Scientist: How does a binder grip a surface that mixes oily side chains with a cluster of arginines? That is the problem at this site on a bacterial RelE/ParE family toxin from a type II toxin-antitoxin system.

The target is: MVRISYHARTDIVDILRYTEVKFGAAARGRYQDLLQAAFRAIACEPGRVGSAARDELSPGLRSLHLFFCRLEVTSQRVVRPRHIVFYRAAAGEVIEIVRILHDVMEVSSHLEHLHQ

The starting 76-residue minibinder is: QEYTTEELLNSSAARKAVMRESASFDDAIEAIERQMLRAMEKRVAGASPEKKRRALQKIQAQLFEVMKKMEEEAAQ

Predicted structure:
């Protein structure tokens, strides 16, 4: 089970609108399918191939580049996804999706709300 | 026109050849992906669903490494 944080919800909206504006509605739909596949994959296997511990950014944090999920989609695929999902375990076997950031972003500034 | 996964991981010449034969970077990635998947399907024919899932995960990781190398080469 995953829970999507407020910040991650905003990230998803921004990513899908950008994708639709730049590449069209079909591309947005493909990226939405990819995100859903990634969340299912993280829920099933949080430590899966392609994931990394990111304790240097925040204790318990993990990351997974969407590229490692593109073959999980059975319809048309996103060829070169550019985003990384950041997540961590929460209470009750829930995985919290913390942020979804472009792979060129400096991540520490976007995760400062976790420094407590 | 076909290159082994090992050649694509270890040979800049092989990666550049695929780029030259492709209309775009994305087309090159798709071509490499198709080749790796075809080879995988032969290797895991008759294998358990779990073994097939692990093979697919390995393909995704290998393709990511090839893509990163191609991106670095294109930036030079």

Colleague: It meets the site with its third and fourth helices. Every structure and binding outcome here is computed rather than measured.

Scientist: The binder's Gln60, in helix 4, hydrogen-bonds to the target backbone at Phe68, Arg70 and Leu71. Is Q60Y predicted to bind tighter, looser or the same?

Colleague: Looser. No reliable bound arrangement emerges, so I can only infer that tyrosine cannot replace the amide's hydrogen bonds.

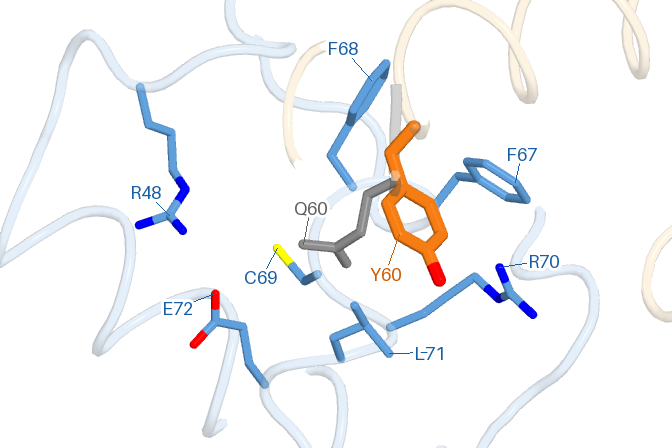
Q60Y, with the old side chain gray, the new orange, and target residues including Phe68, Arg70 and Leu71 blue. Only one of the repeated predictions is pictured each time, with dashes for its possible hydrogen bonds; the text follows the consensus of the predictions, so the two can differ.

Scientist: Further along that helix, Glu71 forms salt bridges with target Arg80 and Arg82. Which way does predicted affinity move with E71D?

Colleague: Downward. Aspartate keeps only Arg80, and binder Asp26 loses its own bridge to that arginine. The shorter acid probably cannot span both partners.

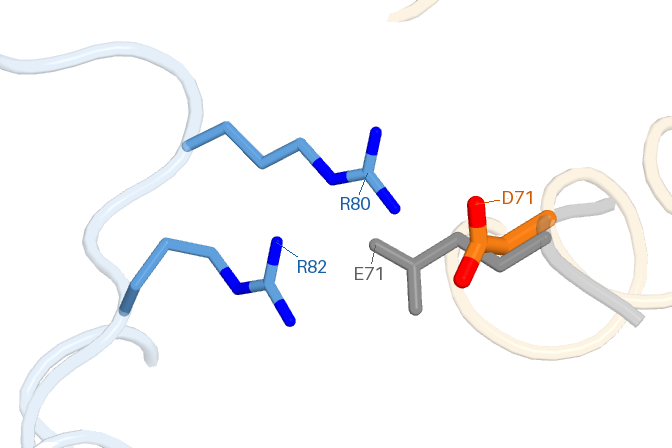
E71D beside target Arg80 and Arg82.

Scientist: Binder Ile29, in helix 3, rests against target Val79. Would ordering I29L give me a better binder?

Colleague: Yes, by prediction, and it becomes the incumbent, the design to build on and beat. Leucine meets target Phe67 instead. Binder Arg53 gains a bridge to target Glu45, and binder Gln60 adds contacts with target Cys69 and Glu72, so the different branching may let the interface settle more snugly.

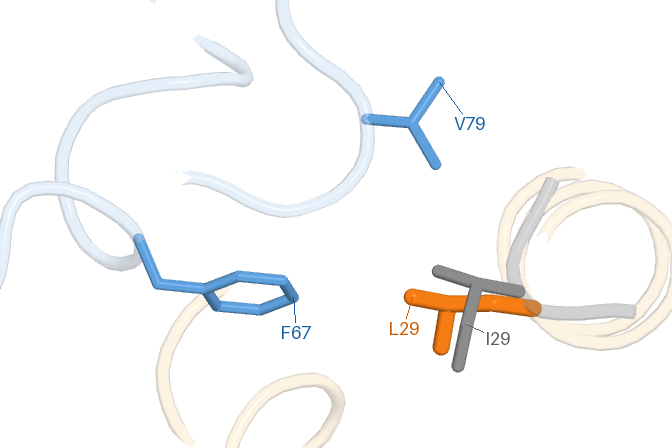
I29L beside target Phe67 and Val79.

Scientist: Binder Ile59, in helix 4, only grazes target Leu71. Would I59L strengthen the grip?

Colleague: Yes, the modelled grip strengthens, and the mutation is kept. Leucine nestles against Leu71, probably because branching farther from the backbone fits better. Binder Leu37 leaves Leu71, binder Leu29 shifts from target Phe67 to Arg80, and binder Gln57 gains a hydrogen bond to the target's Val49 backbone.

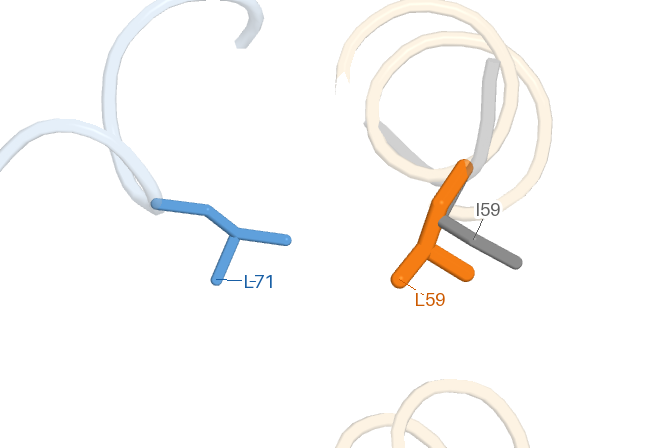
I59L beside target Leu71.

Scientist: Binder Glu33, in helix 3, pairs with target Arg70 and Arg77 and touches Leu71. Would E33Y be a gain or a loss?

Colleague: A large predicted loss. Tyrosine keeps the Leu71 contact but forfeits both salt bridges. Binder Glu30 picks up Arg70, apparently too little to compensate.

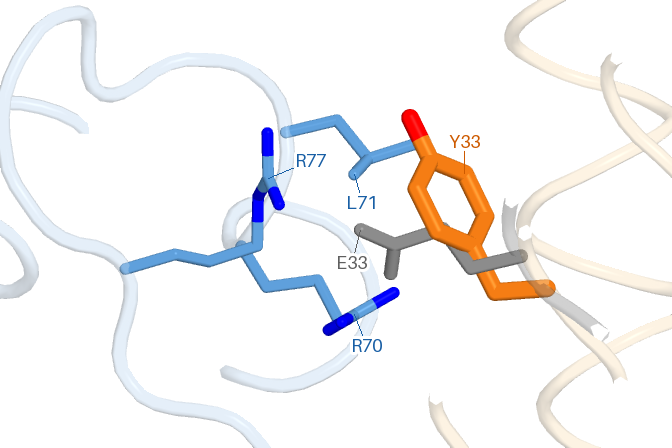
E33Y beside target Arg70, Leu71 and Arg77.

Scientist: Back to binder Glu71, which bridges target Arg80 and Arg82. If E71Y were built, would it beat the incumbent?

Colleague: Probably not; it is predicted to fall far short. Tyrosine merely brushes Arg80. Both bridges vanish, suggesting that charge matters here as well as reach.

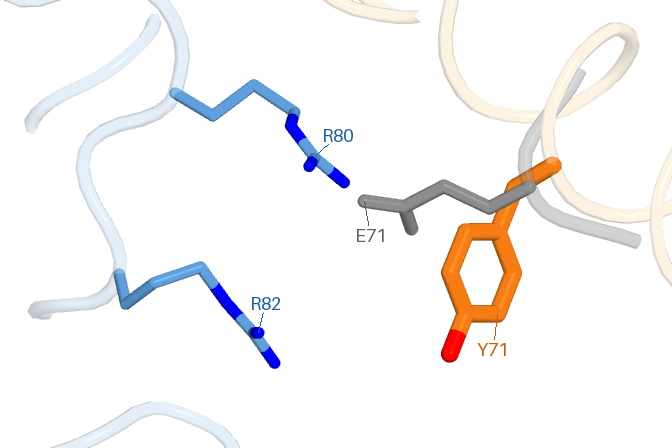
E71Y beside target Arg80 and Arg82.

Scientist: Binder Phe64, in helix 4, lies against target His65, Phe67 and Phe68. What is the verdict on F64S?

Colleague: Far looser in the prediction, with no dependable placement on the target. Small, polar serine presumably cannot fill the space among those rings.

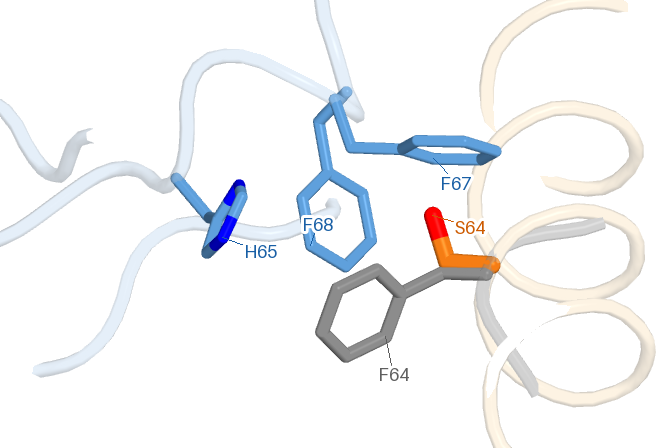
F64S laid onto the earlier design's pose, beside target His65, Phe67 and Phe68.

Scientist: Binder Glu30, in helix 3, touches target Val79. Where does affinity go with E30L?

Colleague: Upward, as computed, making this the incumbent. Leucine touches the same valine. The contacts show no new partner, but a nonpolar side chain is probably cheaper to bury there than a charge.

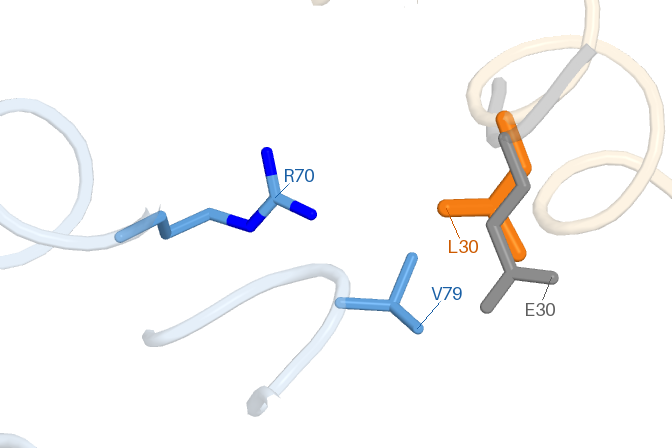
E30L beside target Arg70 and Val79.

Scientist: A helical turn away, binder Asp26 touches target Val79 and pairs with Arg80. Would ordering D26P get me a better binder?

Colleague: No, a worse one is expected. Proline loses the bridge and scarcely reaches Val79, while binder Met67 loses contact with Arg80. The missing charge is a likely cause.

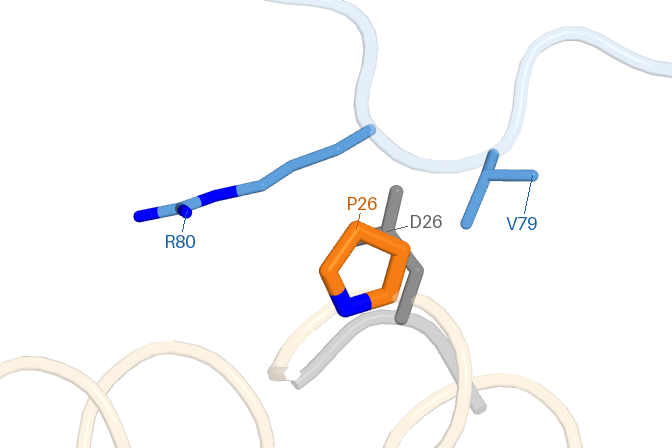
D26P beside target Val79 and Arg80.

Scientist: Binder Gln60 now hydrogen-bonds to the target backbone from Phe68 through Leu71, and to Glu72. Would Q60V tighten the hold?

Colleague: No, the predicted hold weakens. Valine sits against target Phe67, Phe68 and Leu71, but its side chain cannot hydrogen-bond, and packing seems a poor substitute.

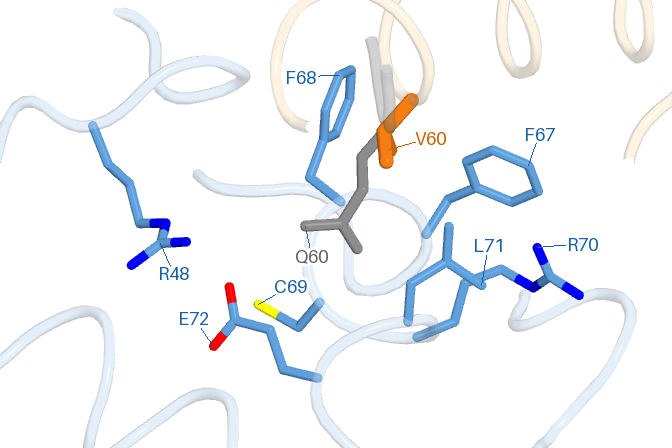
Q60V beside target Arg48 and the stretch from Phe67 to Glu72.

Scientist: Binder Glu7, in helix 1, has no lasting contact with the target. Is E7Q a gain or a loss?

Colleague: Neither, by prediction, so the incumbent stays. Glutamine also makes no regular contact, and the position is probably too remote to matter.

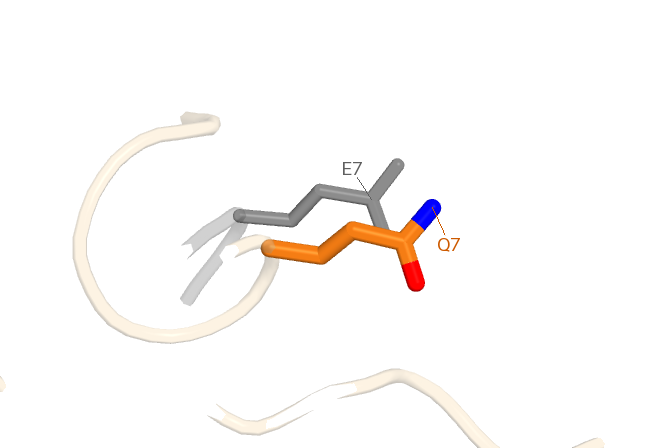
E7Q, with no target residue near enough to draw.

Scientist: Take binder Gln60 again, with its bonds to the target backbone. Would a Q60W design outdo the incumbent?

Colleague: Probably not; its computed binding is far weaker. Tryptophan retains only packing against target Leu71, which binder Leu59 stops touching. The bulky ring loses the hydrogen bonds and may crowd its neighbours.

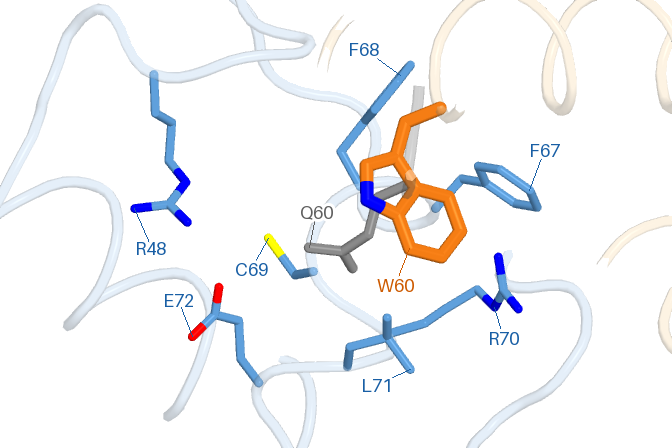
Q60W beside target Arg48 and the stretch from Phe67 to Glu72.

Scientist: Binder Met67, in helix 4, leans on the target's Phe67 and Arg80. Tighter, looser or the same with M67F?

Colleague: Looser, in the model. The new ring keeps both partners, but binder Leu29 loses its packing with Arg80, and binder Glu71 its bridge to it. Flexible methionine may accommodate those neighbours better.

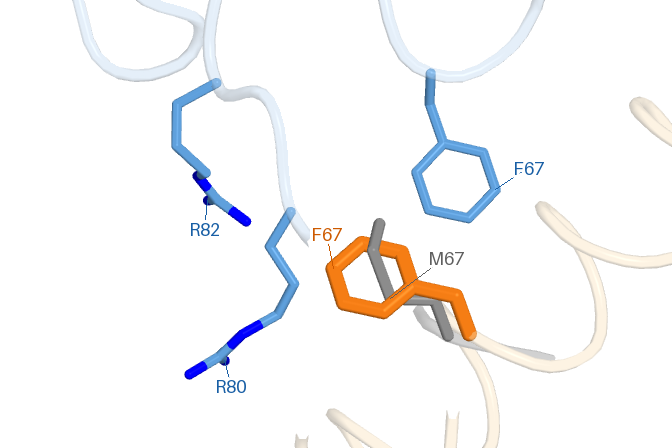
Binder mutation M67F beside the target's own Phe67, Arg80 and Arg82.

Scientist: Binder Arg53, in helix 4, pairs with target Glu45. Which direction does affinity take with R53P?

Colleague: Predicted affinity stays put, as does the incumbent. Proline gives up the bridge, while binder Arg54 gains contact with target Val49. Either the bridge contributes little or the new contact offsets it.

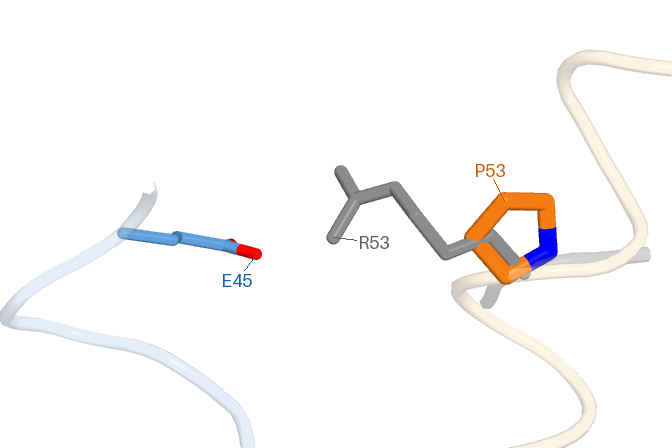
R53P beside target Glu45.

Scientist: What about Q60R, replacing the binder amide that bonds to the target's backbone and Glu72? Would I be ordering a better binder?

Colleague: No, a much worse one, by prediction. Arginine forms a salt bridge with Glu72 but loses the backbone bonds and approaches target Arg48. Repulsion probably compounds the loss.

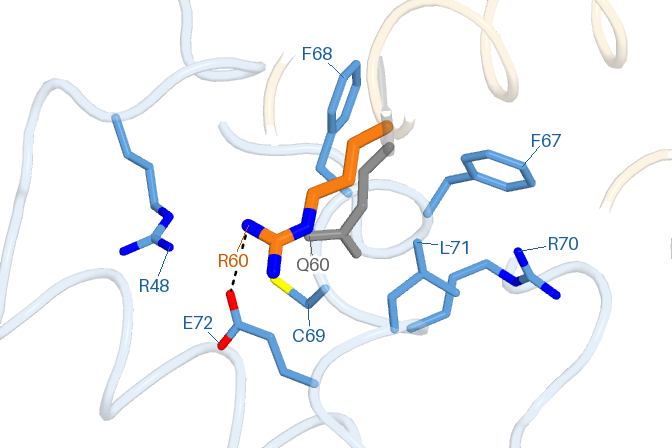
Q60R beside target Arg48 and the stretch from Phe67 to Glu72.

Scientist: Binder Glu33 still bridges target Arg70 and Arg77. Would E33M strengthen binding?

Colleague: No, modelled binding weakens sharply. There is no trustworthy pose to inspect, but methionine, like tyrosine, lacks the charge those arginines seem to need.

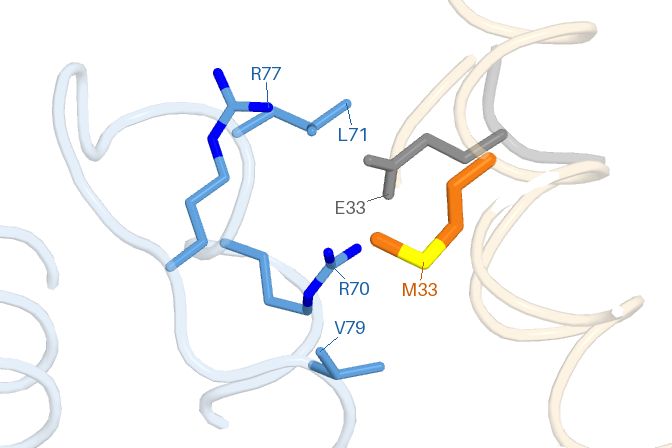
E33M laid onto the earlier design's pose, beside target Arg70, Leu71, Arg77 and Val79.

Scientist: And binder Asp26, against target Val79 and paired with Arg80: is D26Q a gain or a loss?

Colleague: A predicted loss. Glutamine keeps the Val79 contact without the bridge, and binder Leu29 slips off Arg80. Together with proline, that points to the value of the charge.

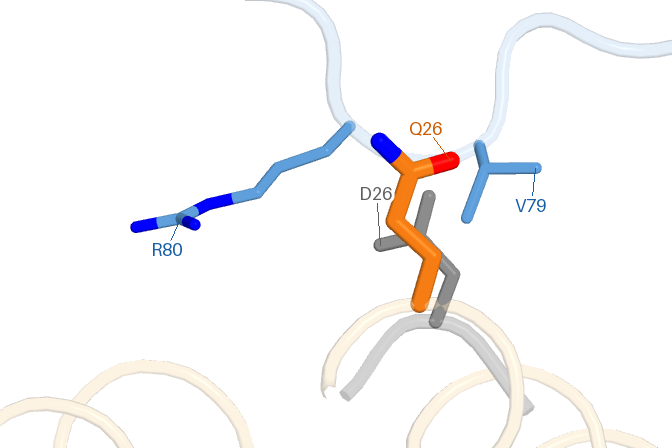
D26Q beside target Val79 and Arg80.

Scientist: Binder Gln57, in helix 4, hydrogen-bonds to target Glu45 and touches Arg48 and Val49. If built, would Q57W beat the incumbent?

Colleague: Probably not; it is expected to fall short. Tryptophan touches all three but loses the hydrogen bond, and binder Gln60 loses its bond to the target's Cys69 backbone. Bulk apparently cannot replace those polar links.

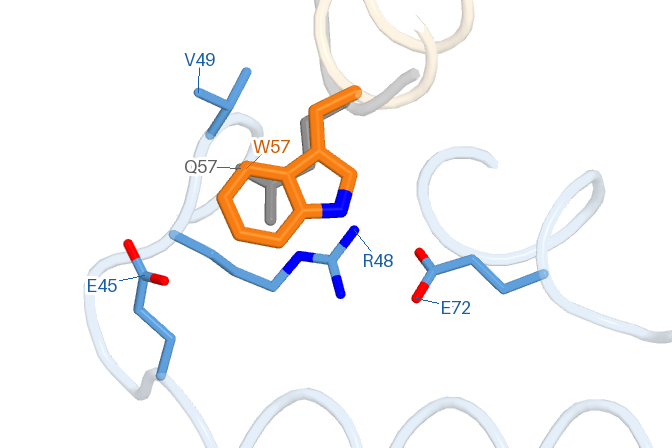
Q57W beside target Glu45, Arg48, Val49 and Glu72.

Scientist: Which design ranks highest overall?

Colleague: The one carrying I29L/E30L/I59L, predicted to bind far better than the start, with a confidently modelled interface.

Its sequence is: QEYTTEELLNSSAARKAVMRESASFDDALLAIERQMLRAMEKRVAGASPEKKRRALQKLQAQLFEVMKKMEEEAAQ

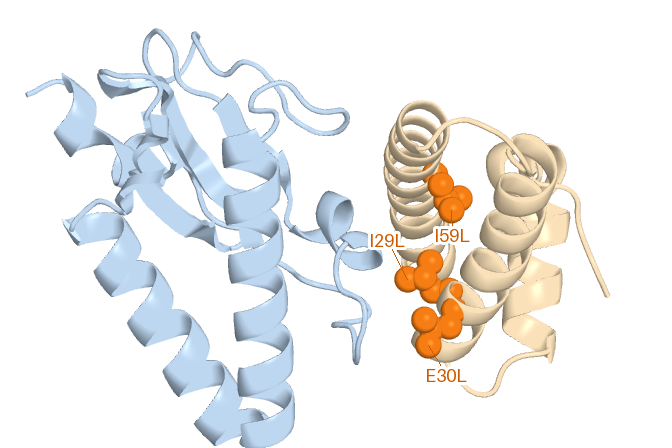
The final complex, with the target pale blue, the binder pale orange, and side chains that differ from the start as orange spheres.

Scientist: So what does this target want from a binder?

Colleague: The predictions favor acids facing its arginines: binder Glu33 for target Arg70 and Arg77, binder Asp26 for Arg80, and binder Glu71, with its full reach, for Arg80 and Arg82. They also favor glutamine at binder position 60, bonding to the target backbone, and at 57, bonding to target Glu45.

For packing, they favor binder Phe64 among the target's rings and flexible Met67 alongside. Leucine suits binder position 29 against target Phe67 and Arg80, 30 against Val79, and 59 against Leu71. Binder positions 7 and 53 tolerate the mutations tried.

They argue against neutralizing those three acids, shortening binder Glu71, making position 64 small and polar, or putting bulky rings at 57 or 67. At position 60, they favor keeping glutamine over every replacement tried, whether aromatic, aliphatic or positively charged.